# Editing a minibinder against a CBS domain-containing protein

The target, a CBS domain-containing protein from Streptosporangiaceae: MSVETTTAAEVMTRALVTVEPEESPLMAWELMWRAGVHHLPVVDACCRLVGVLGREDVAAHWSGGPAEQSQAVVRTLVEGRRCPRVAPDAPLSEVAALMADADCGAVPVLGPDDVLWGLVTTTDVLMALAGRRARPAGDQADDPADVKGGLFHLEPVPSVTCP

The starting binder, a 79-residue minibinder: SDVEIIGMKTEIEEDENGRMIVIVNAEYKEEDDSTVRSFALRVRLPLPKSKKEARKMTKKNKKLLIVALIVYIKHYVLQ

In silico complex, binder last:
Amino acid sequence: MSVETTTAAEVMTRALVTVEPEESPLMAWELMWRAGVHHLPVVDACCRLVGVLGREDVAAHWSGGPAEQSQAVVRTLVEGRRCPRVAPDAPLSEVAALMADADCGAVPVLGPDDVLWGLVTTTDVLMALAGRRARPAGDQADDPADVKGGLFHLEPVPSVTCP
Amino acid sequence: SDVEIIGMKTEIEEDENGRMIVIVNAEYKEEDDSTVRSFALRVRLPLPKSKKEARKMTKKNKKLLIVALIVYIKHYVLQ
């Protein structure tokens, strides 16, 4: 495996939980904590990337005053920040360089129109270097043709909550 | 208070734009309450091209769906 020829799309995490920009930071924190993830992509209704929320962003928000905490939405924690991003065909060496230069643990992979296709984490890079992949048994489970760009965009549309 | 998911069924629907939507129908109980309650969560899958792909993704990621159900029930139902 060569980091110059292996692409971001080949190593990226495709099964992601995301949140909408209007979601509560408290909910986003609990989701990250229960799912065991350090980063949560923030996407709009068209799955276009708005930003990447980290646990530390929410923790810093909680250090603010009660008025800020009660009125904030996830958008305010991620807007206005630069974060690295790559195209799916970007070499893994470029992703690693961006992680090092920006001191970040996750790089979103964007397709056309800034649609989120996946996320390359530090763990993904390490697993690729180790020659291991987090995939099911069987040789075709994560074939791009089968699950290309498969993201879990969770929309909280409760249909059975009856007052 | 905490929530236990005691049953989960999924249905795959297609929206007006051809995108696959997973309807997750769950039964749950609150801590210290024997009453079984229901909750549904809509999960939009932006890029799967078929119901077969959507089913495969939801089976593979059942743990994430259970996590999402617990979080959403607590924040949208129980407050």

The site has two parts. The binder's third strand pairs with the target's strand around H153 and E155. The binder's helix lies across greasy target side chains, including V17, M27, L31, F152 and L154, beside the charged E23, E30 and R34.

All structures and binding outcomes here are computed by a prediction model, not measured. Each variant is compared with the parent, the best design so far, and edits always name binder residues.

## M57L and H75K

Problem: Do M57L and H75K leave predicted affinity intact?

Solution: No, predicted affinity drops. In the helix, L57 keeps methionine's contacts with target G150 and F152 but misses V147. K75 still touches target M27, but trades histidine's L26 contact and E30 hydrogen bond for a salt bridge to E23. The new charge pair apparently cannot cover the combined losses.

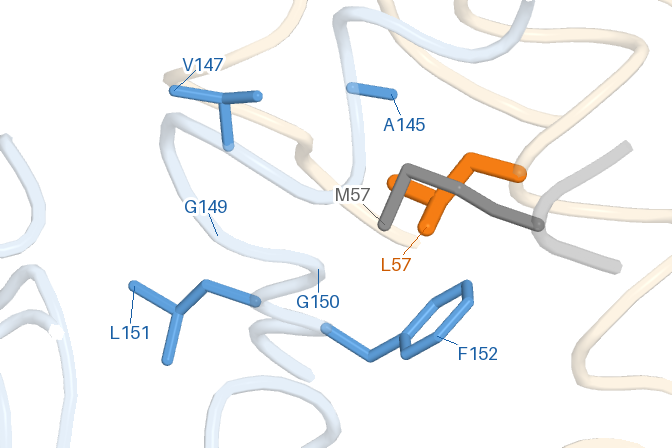
M57L near target V147, G150 and F152, with the old side chain gray, the new one orange and target residues blue. Each close-up shows one of several predicted models, with close polar atoms joined by dashes; the description keeps to bonds found in a majority of the models.

## V71F and H75F

Problem: Is the V71F, H75F variant predicted to be the better binder?

Solution: No, it is predicted far worse, and the model cannot place it reliably. The parent's V71 nestles against target M27, E30 and L31, with H75 one helical turn along. Two phenyl rings may crowd this surface, and F75 cannot reproduce the hydrogen bond to target E30.

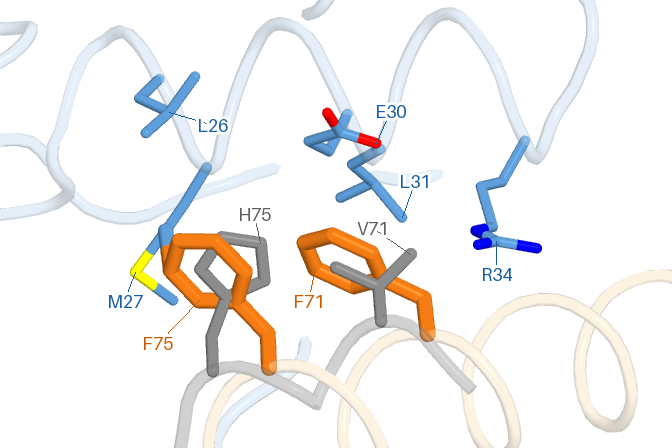
V71F and H75F near target M27, E30 and L31.

## A68R and K74Y

Problem: Will A68R and K74Y let the binder engage the target more strongly?

Solution: No, far less strongly in the prediction, with no trustworthy placement. The parent's small A68 rests against target L154, where a long, charged arginine probably fits badly. Tyrosine also cannot replace K74's salt bridge to target E30.

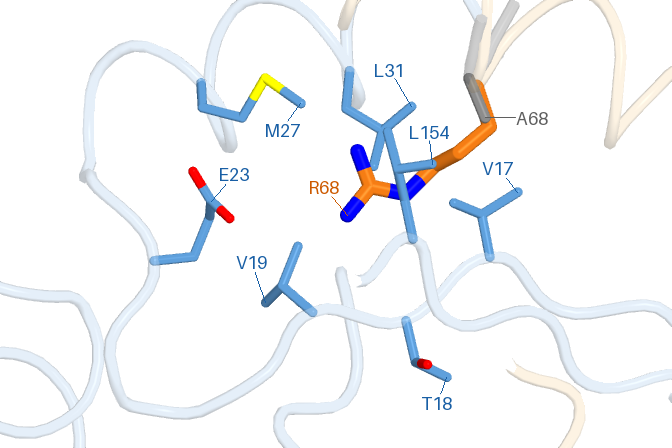
A68R near target V17, L31 and L154.

## I6L and R44K

Problem: Is predicted affinity preserved with I6L and R44K?

Solution: Predicted affinity actually increases, and this variant becomes the parent. K44, on the pairing strand, keeps arginine's backbone bond to target H153 and salt bridge to E155. It also leans against H153 and hydrogen-bonds to the backbone of target A45. Position 6, in the first strand, makes no lasting contact either way, so the slimmer lysine is the likelier cause, though it is not tested alone.

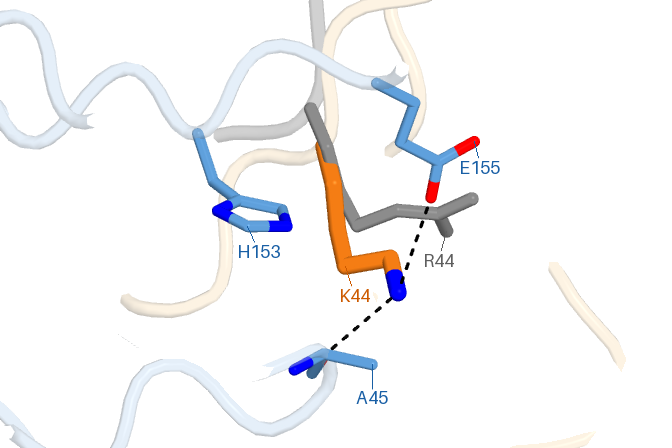
R44K near target A45, H153 and E155.

## N61S and A68K

Problem: Is the N61S, A68K variant predicted to bind better?

Solution: No, it is predicted worse. S61 gives up asparagine's contact with target F152 and only grazes A15. K68 leaves target L154 for V17, L31 and the T18 backbone. The binder moves, and its Y76 loses a hydrogen bond to target E23. As with arginine, a long side chain at 68 may not fit.

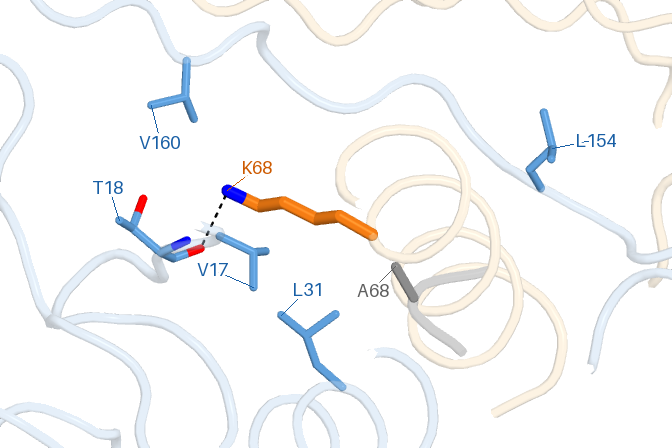
A68K near target V17, T18, L31 and L154.

## L45H and K60N

Problem: Will L45H and K60N strengthen predicted binding?

Solution: Yes, predicted binding is stronger, and both edits carry forward. At the end of the pairing strand, L45 lay against target F152. H45 instead touches target C47, hydrogen-bonds to the L151 backbone and pairs backbones with H153, while binder K44 gains a salt bridge to target E20. N60, in the helix, gives up lysine's salt bridge to target D146. Better strand pairing plausibly outweighs that loss, though neither edit is isolated.

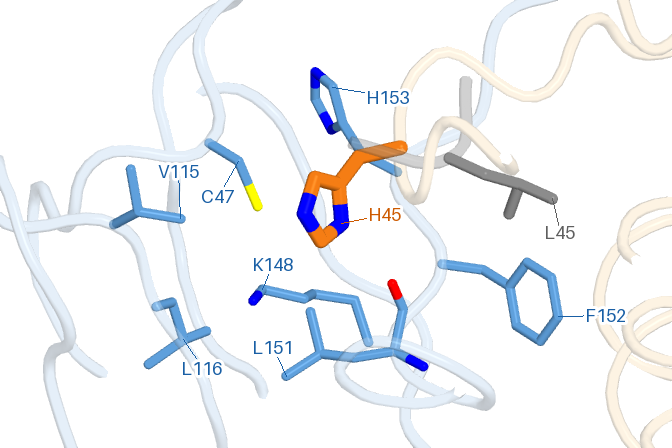
L45H near target C47, L151, F152 and H153.

## V67I

Problem: Does V67I leave predicted affinity intact?

Solution: Predicted affinity in fact rises, giving a new parent. Both valine and isoleucine sit against R34 and A35 on the target's helix. This edit comes alone, so it earns the credit. With the partners unchanged, the extra carbon presumably fills the same space more snugly.

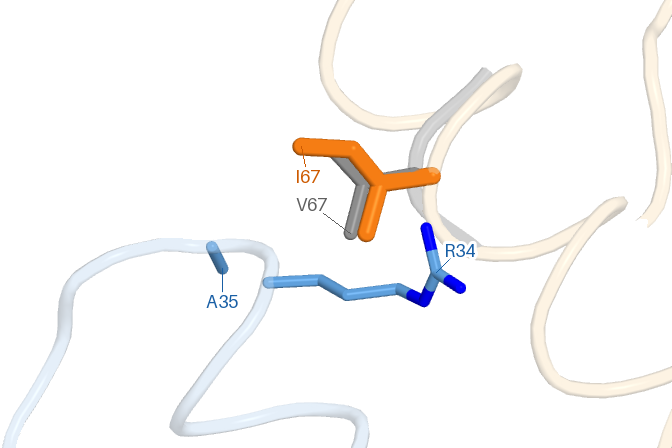
V67I near target R34 and A35.

## K49V and M57Y

Problem: Is the K49V, M57Y variant predicted to be the better binder?

Solution: No, it is predicted worse. Loop position 49 stays clear of the target. Y57 keeps methionine's contact with target F152, adds A15, G149 and G150, and hydrogen-bonds to the G150 backbone. However, binder L41, V43 and H45 lose target L154, F152 and C47, respectively. The ring may gain its contacts at the strand's expense.

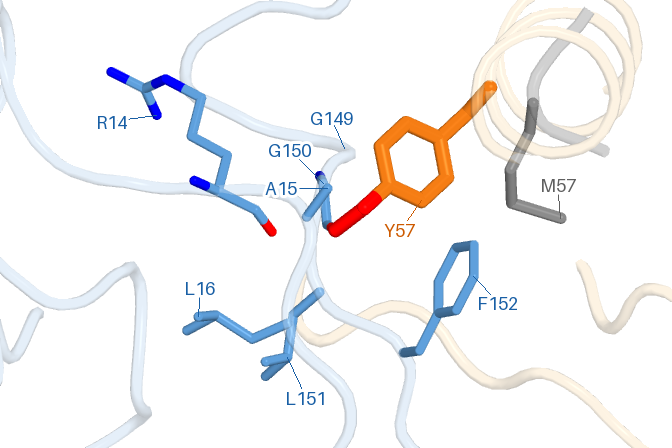
M57Y near target A15, G149, G150 and F152.

## K44N and K74L

Problem: Will K44N and K74L give a stronger predicted grip?

Solution: No, the predicted grip is far weaker. N44 stays paired with target H153 but loses the salt bridges to E20 and E155. L74 loses the bridge to target E30 and merely brushes R34. The binder repositions, and its H45 unpairs from target H153. Removing positive charges that face glutamates probably costs more than is gained by easing repulsion from target R34.

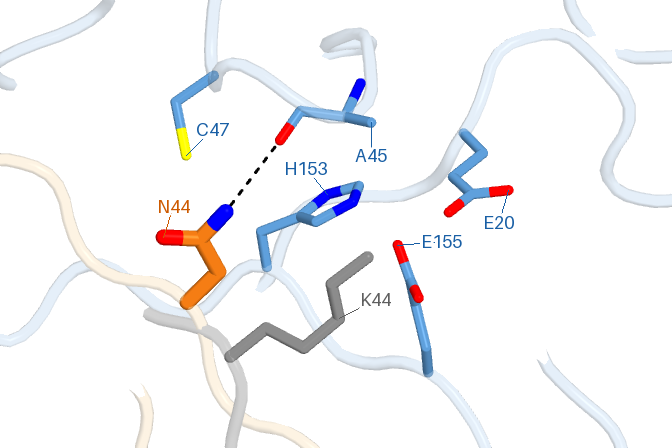
K44N near target E20, H153 and E155.

## L47R and K56R

Problem: Does predicted affinity survive L47R and K56R?

Solution: No, it falls. In the loop, R47 reaches target W117, where the parent's leucine has no lasting partner. In the helix, K56 only skimmed target D143, while R56 forms a salt bridge with D146. Yet binder I23, K44 and H45 lose close contact with target V157, E155 and C47, respectively. These peripheral gains seem worth less than a well-seated sheet.

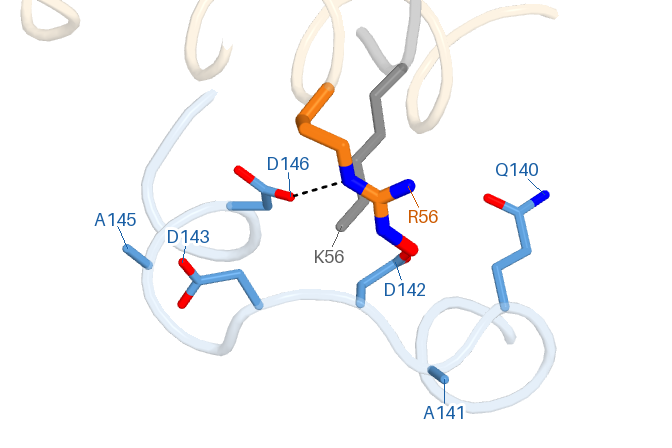
K56R near target D143 and D146.

## V43A and L65I

Problem: Is the V43A, L65I variant predicted to bind better?

Solution: No, it is predicted far worse. In the parent, strand residue V43 and helix residue L65 both press against target F152 and L154. A43 hardly reaches either, and I65 keeps only F152. Together the edits probably loosen a shared hydrophobic core.

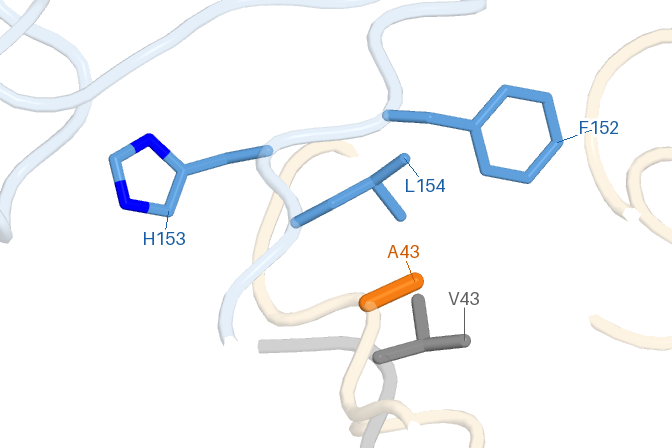
V43A near target F152, H153 and L154.

## V43A and M57Y

Problem: Will V43A and M57Y let the binder engage more strongly?

Solution: No, less strongly in the model. A43 touches target F152 but loses L154, while Y57 leaves F152 for G149 and G150. The binder settles differently, and its L41 also loses target L154. Thinner cover over these greasy residues is a plausible cause, and tyrosine again offers no rescue.

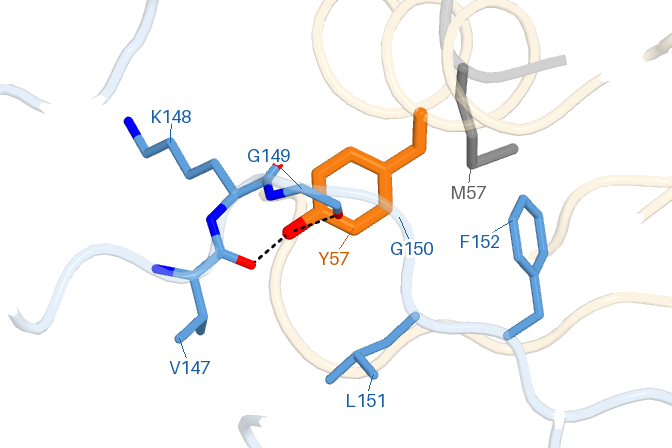
M57Y near target G149, G150 and F152.

## R42S and L64A

Problem: Do R42S and L64A leave predicted affinity intact?

Solution: No, predicted affinity drops sharply. S42 preserves the backbone bond to target E155, which needs no particular side chain. L64 spanned target A15, L16, V17 and F152, whereas A64 just grazes V17. The binder slips, and its K44 loses the bridge to target E155. The emptied hydrophobic patch is the likelier culprit.

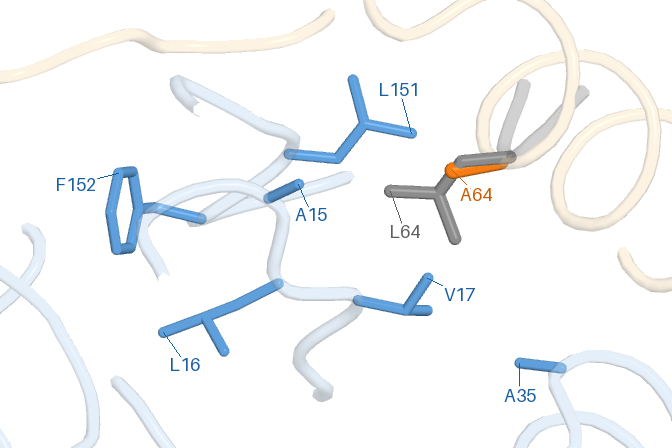
L64A near target A15, L16, V17 and F152.

## F39M and K44M

Problem: Is the F39M, K44M variant predicted to be the better binder?

Solution: No, it is predicted far worse. On the pairing strand, M39 loses phenylalanine's contact with target P156. M44 keeps the backbone bond to target H153 and touches E155, but being uncharged it forms no salt bridge to E20 or E155. The binder sits differently too. Like K44N, this suggests that position 44 needs its charge.

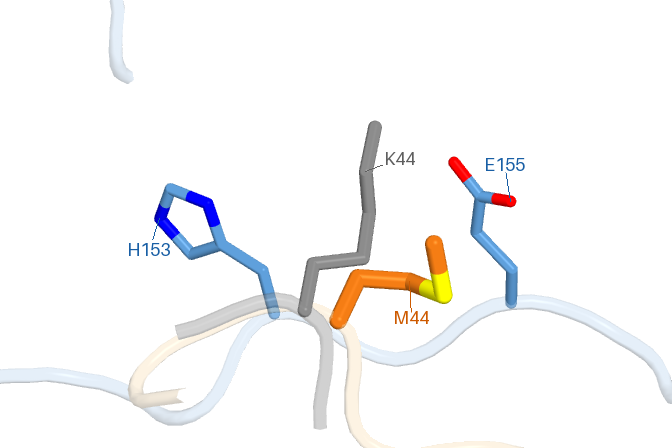
K44M near target H153 and E155, with the old binder laid onto the new pose.

## H45W and P48L

Problem: Will H45W and P48L tighten predicted binding?

Solution: No, predicted binding weakens. W45 lies against target G150 and L151 and bonds to the G150 backbone, abandoning histidine's C47 contact and its hydrogen bonds to L151 and H153. In the loop, L48 loses proline's faint touch on target V147. The binder shifts, perhaps because tryptophan is too bulky to keep the strands paired here.

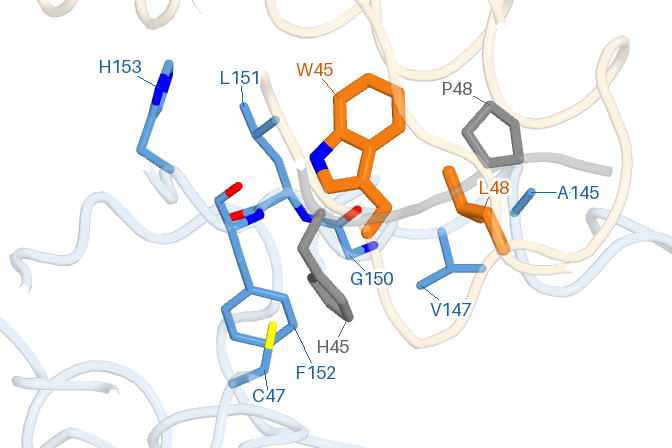
H45W and P48L near target C47, V147, G150, L151 and H153.

## L65V

Problem: Does L65V preserve predicted affinity?

Solution: No, predicted affinity declines. V65 keeps target F152 but loses L154, and neighboring binder L64 loses F152. This lone edit shows that position 65 matters, probably because leucine's reach lets it span both target side chains.

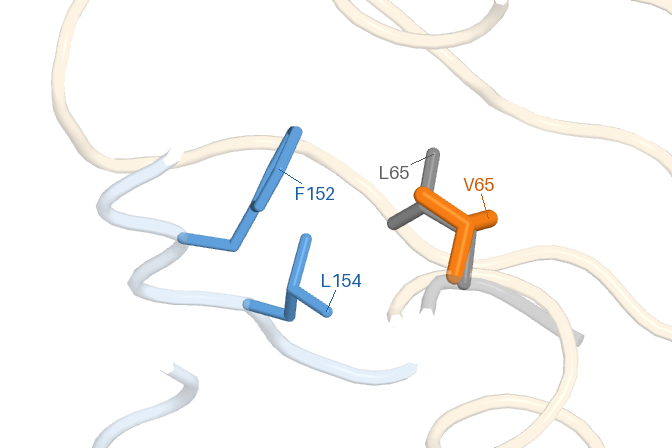
L65V near target F152 and L154.

## R42K and L65I

Problem: Is the R42K, L65I variant predicted to bind better?

Solution: No, it is predicted far worse. K42 keeps the backbone bond to target E155 and adds a salt bridge to it. But I65 trades target F152 and L154 for L151, and binder V43 loses F152. Every replacement of L65 loses target L154, suggesting that side chains branched next to the backbone fit poorly here.

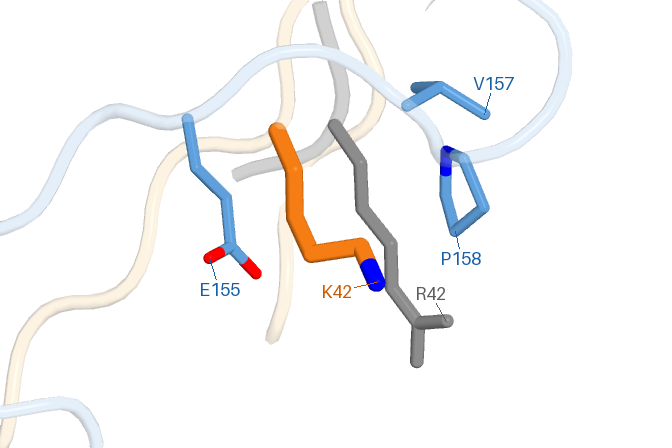
R42K near target E155 and V157.

## The final design

The best design carries I6L, R44K, L45H, K60N and V67I. It is predicted to bind far better than the start, with a confidently modelled interface.

Its sequence: SDVEILGMKTEIEEDENGRMIVIVNAEYKEEDDSTVRSFALRVKHPLPKSKKEARKMTKNNKKLLIIALIVYIKHYVLQ

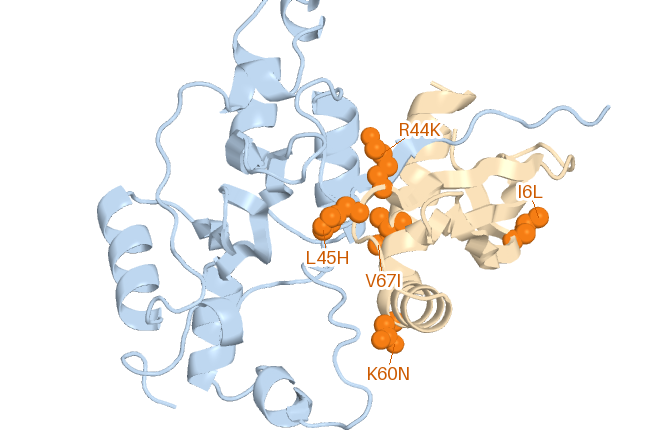
The final complex, with the target pale blue, the binder pale orange and side chains that differ from the start as orange spheres.

## What this target wants

The predictions favor a binder strand, positions 40 to 45, paired with the target's backbone from H153 to V157. They favor lysine at 44, facing target E20 and E155, and histidine at 45, bonding to the target's L151 backbone.

They also favor a well-fitted hydrophobic face: V43, M57 and L65 around target F152 and L154, L64 over A15 to V17, and isoleucine at 67 against R34 and A35. Further along the helix, binder V71, Y72, H75 and Y76 cover target M27, while K74 pairs with E30.

The predictions argue against shrinking 43, 64 or 65, removing the charge at 44 or 74, and placing bulky or long side chains at 45, 57, 68, 71 or 75. Only V67I and L65V are tested alone, so the other preferences are inferences. New contacts at the edge are not favored when they come with a disturbed strand or core.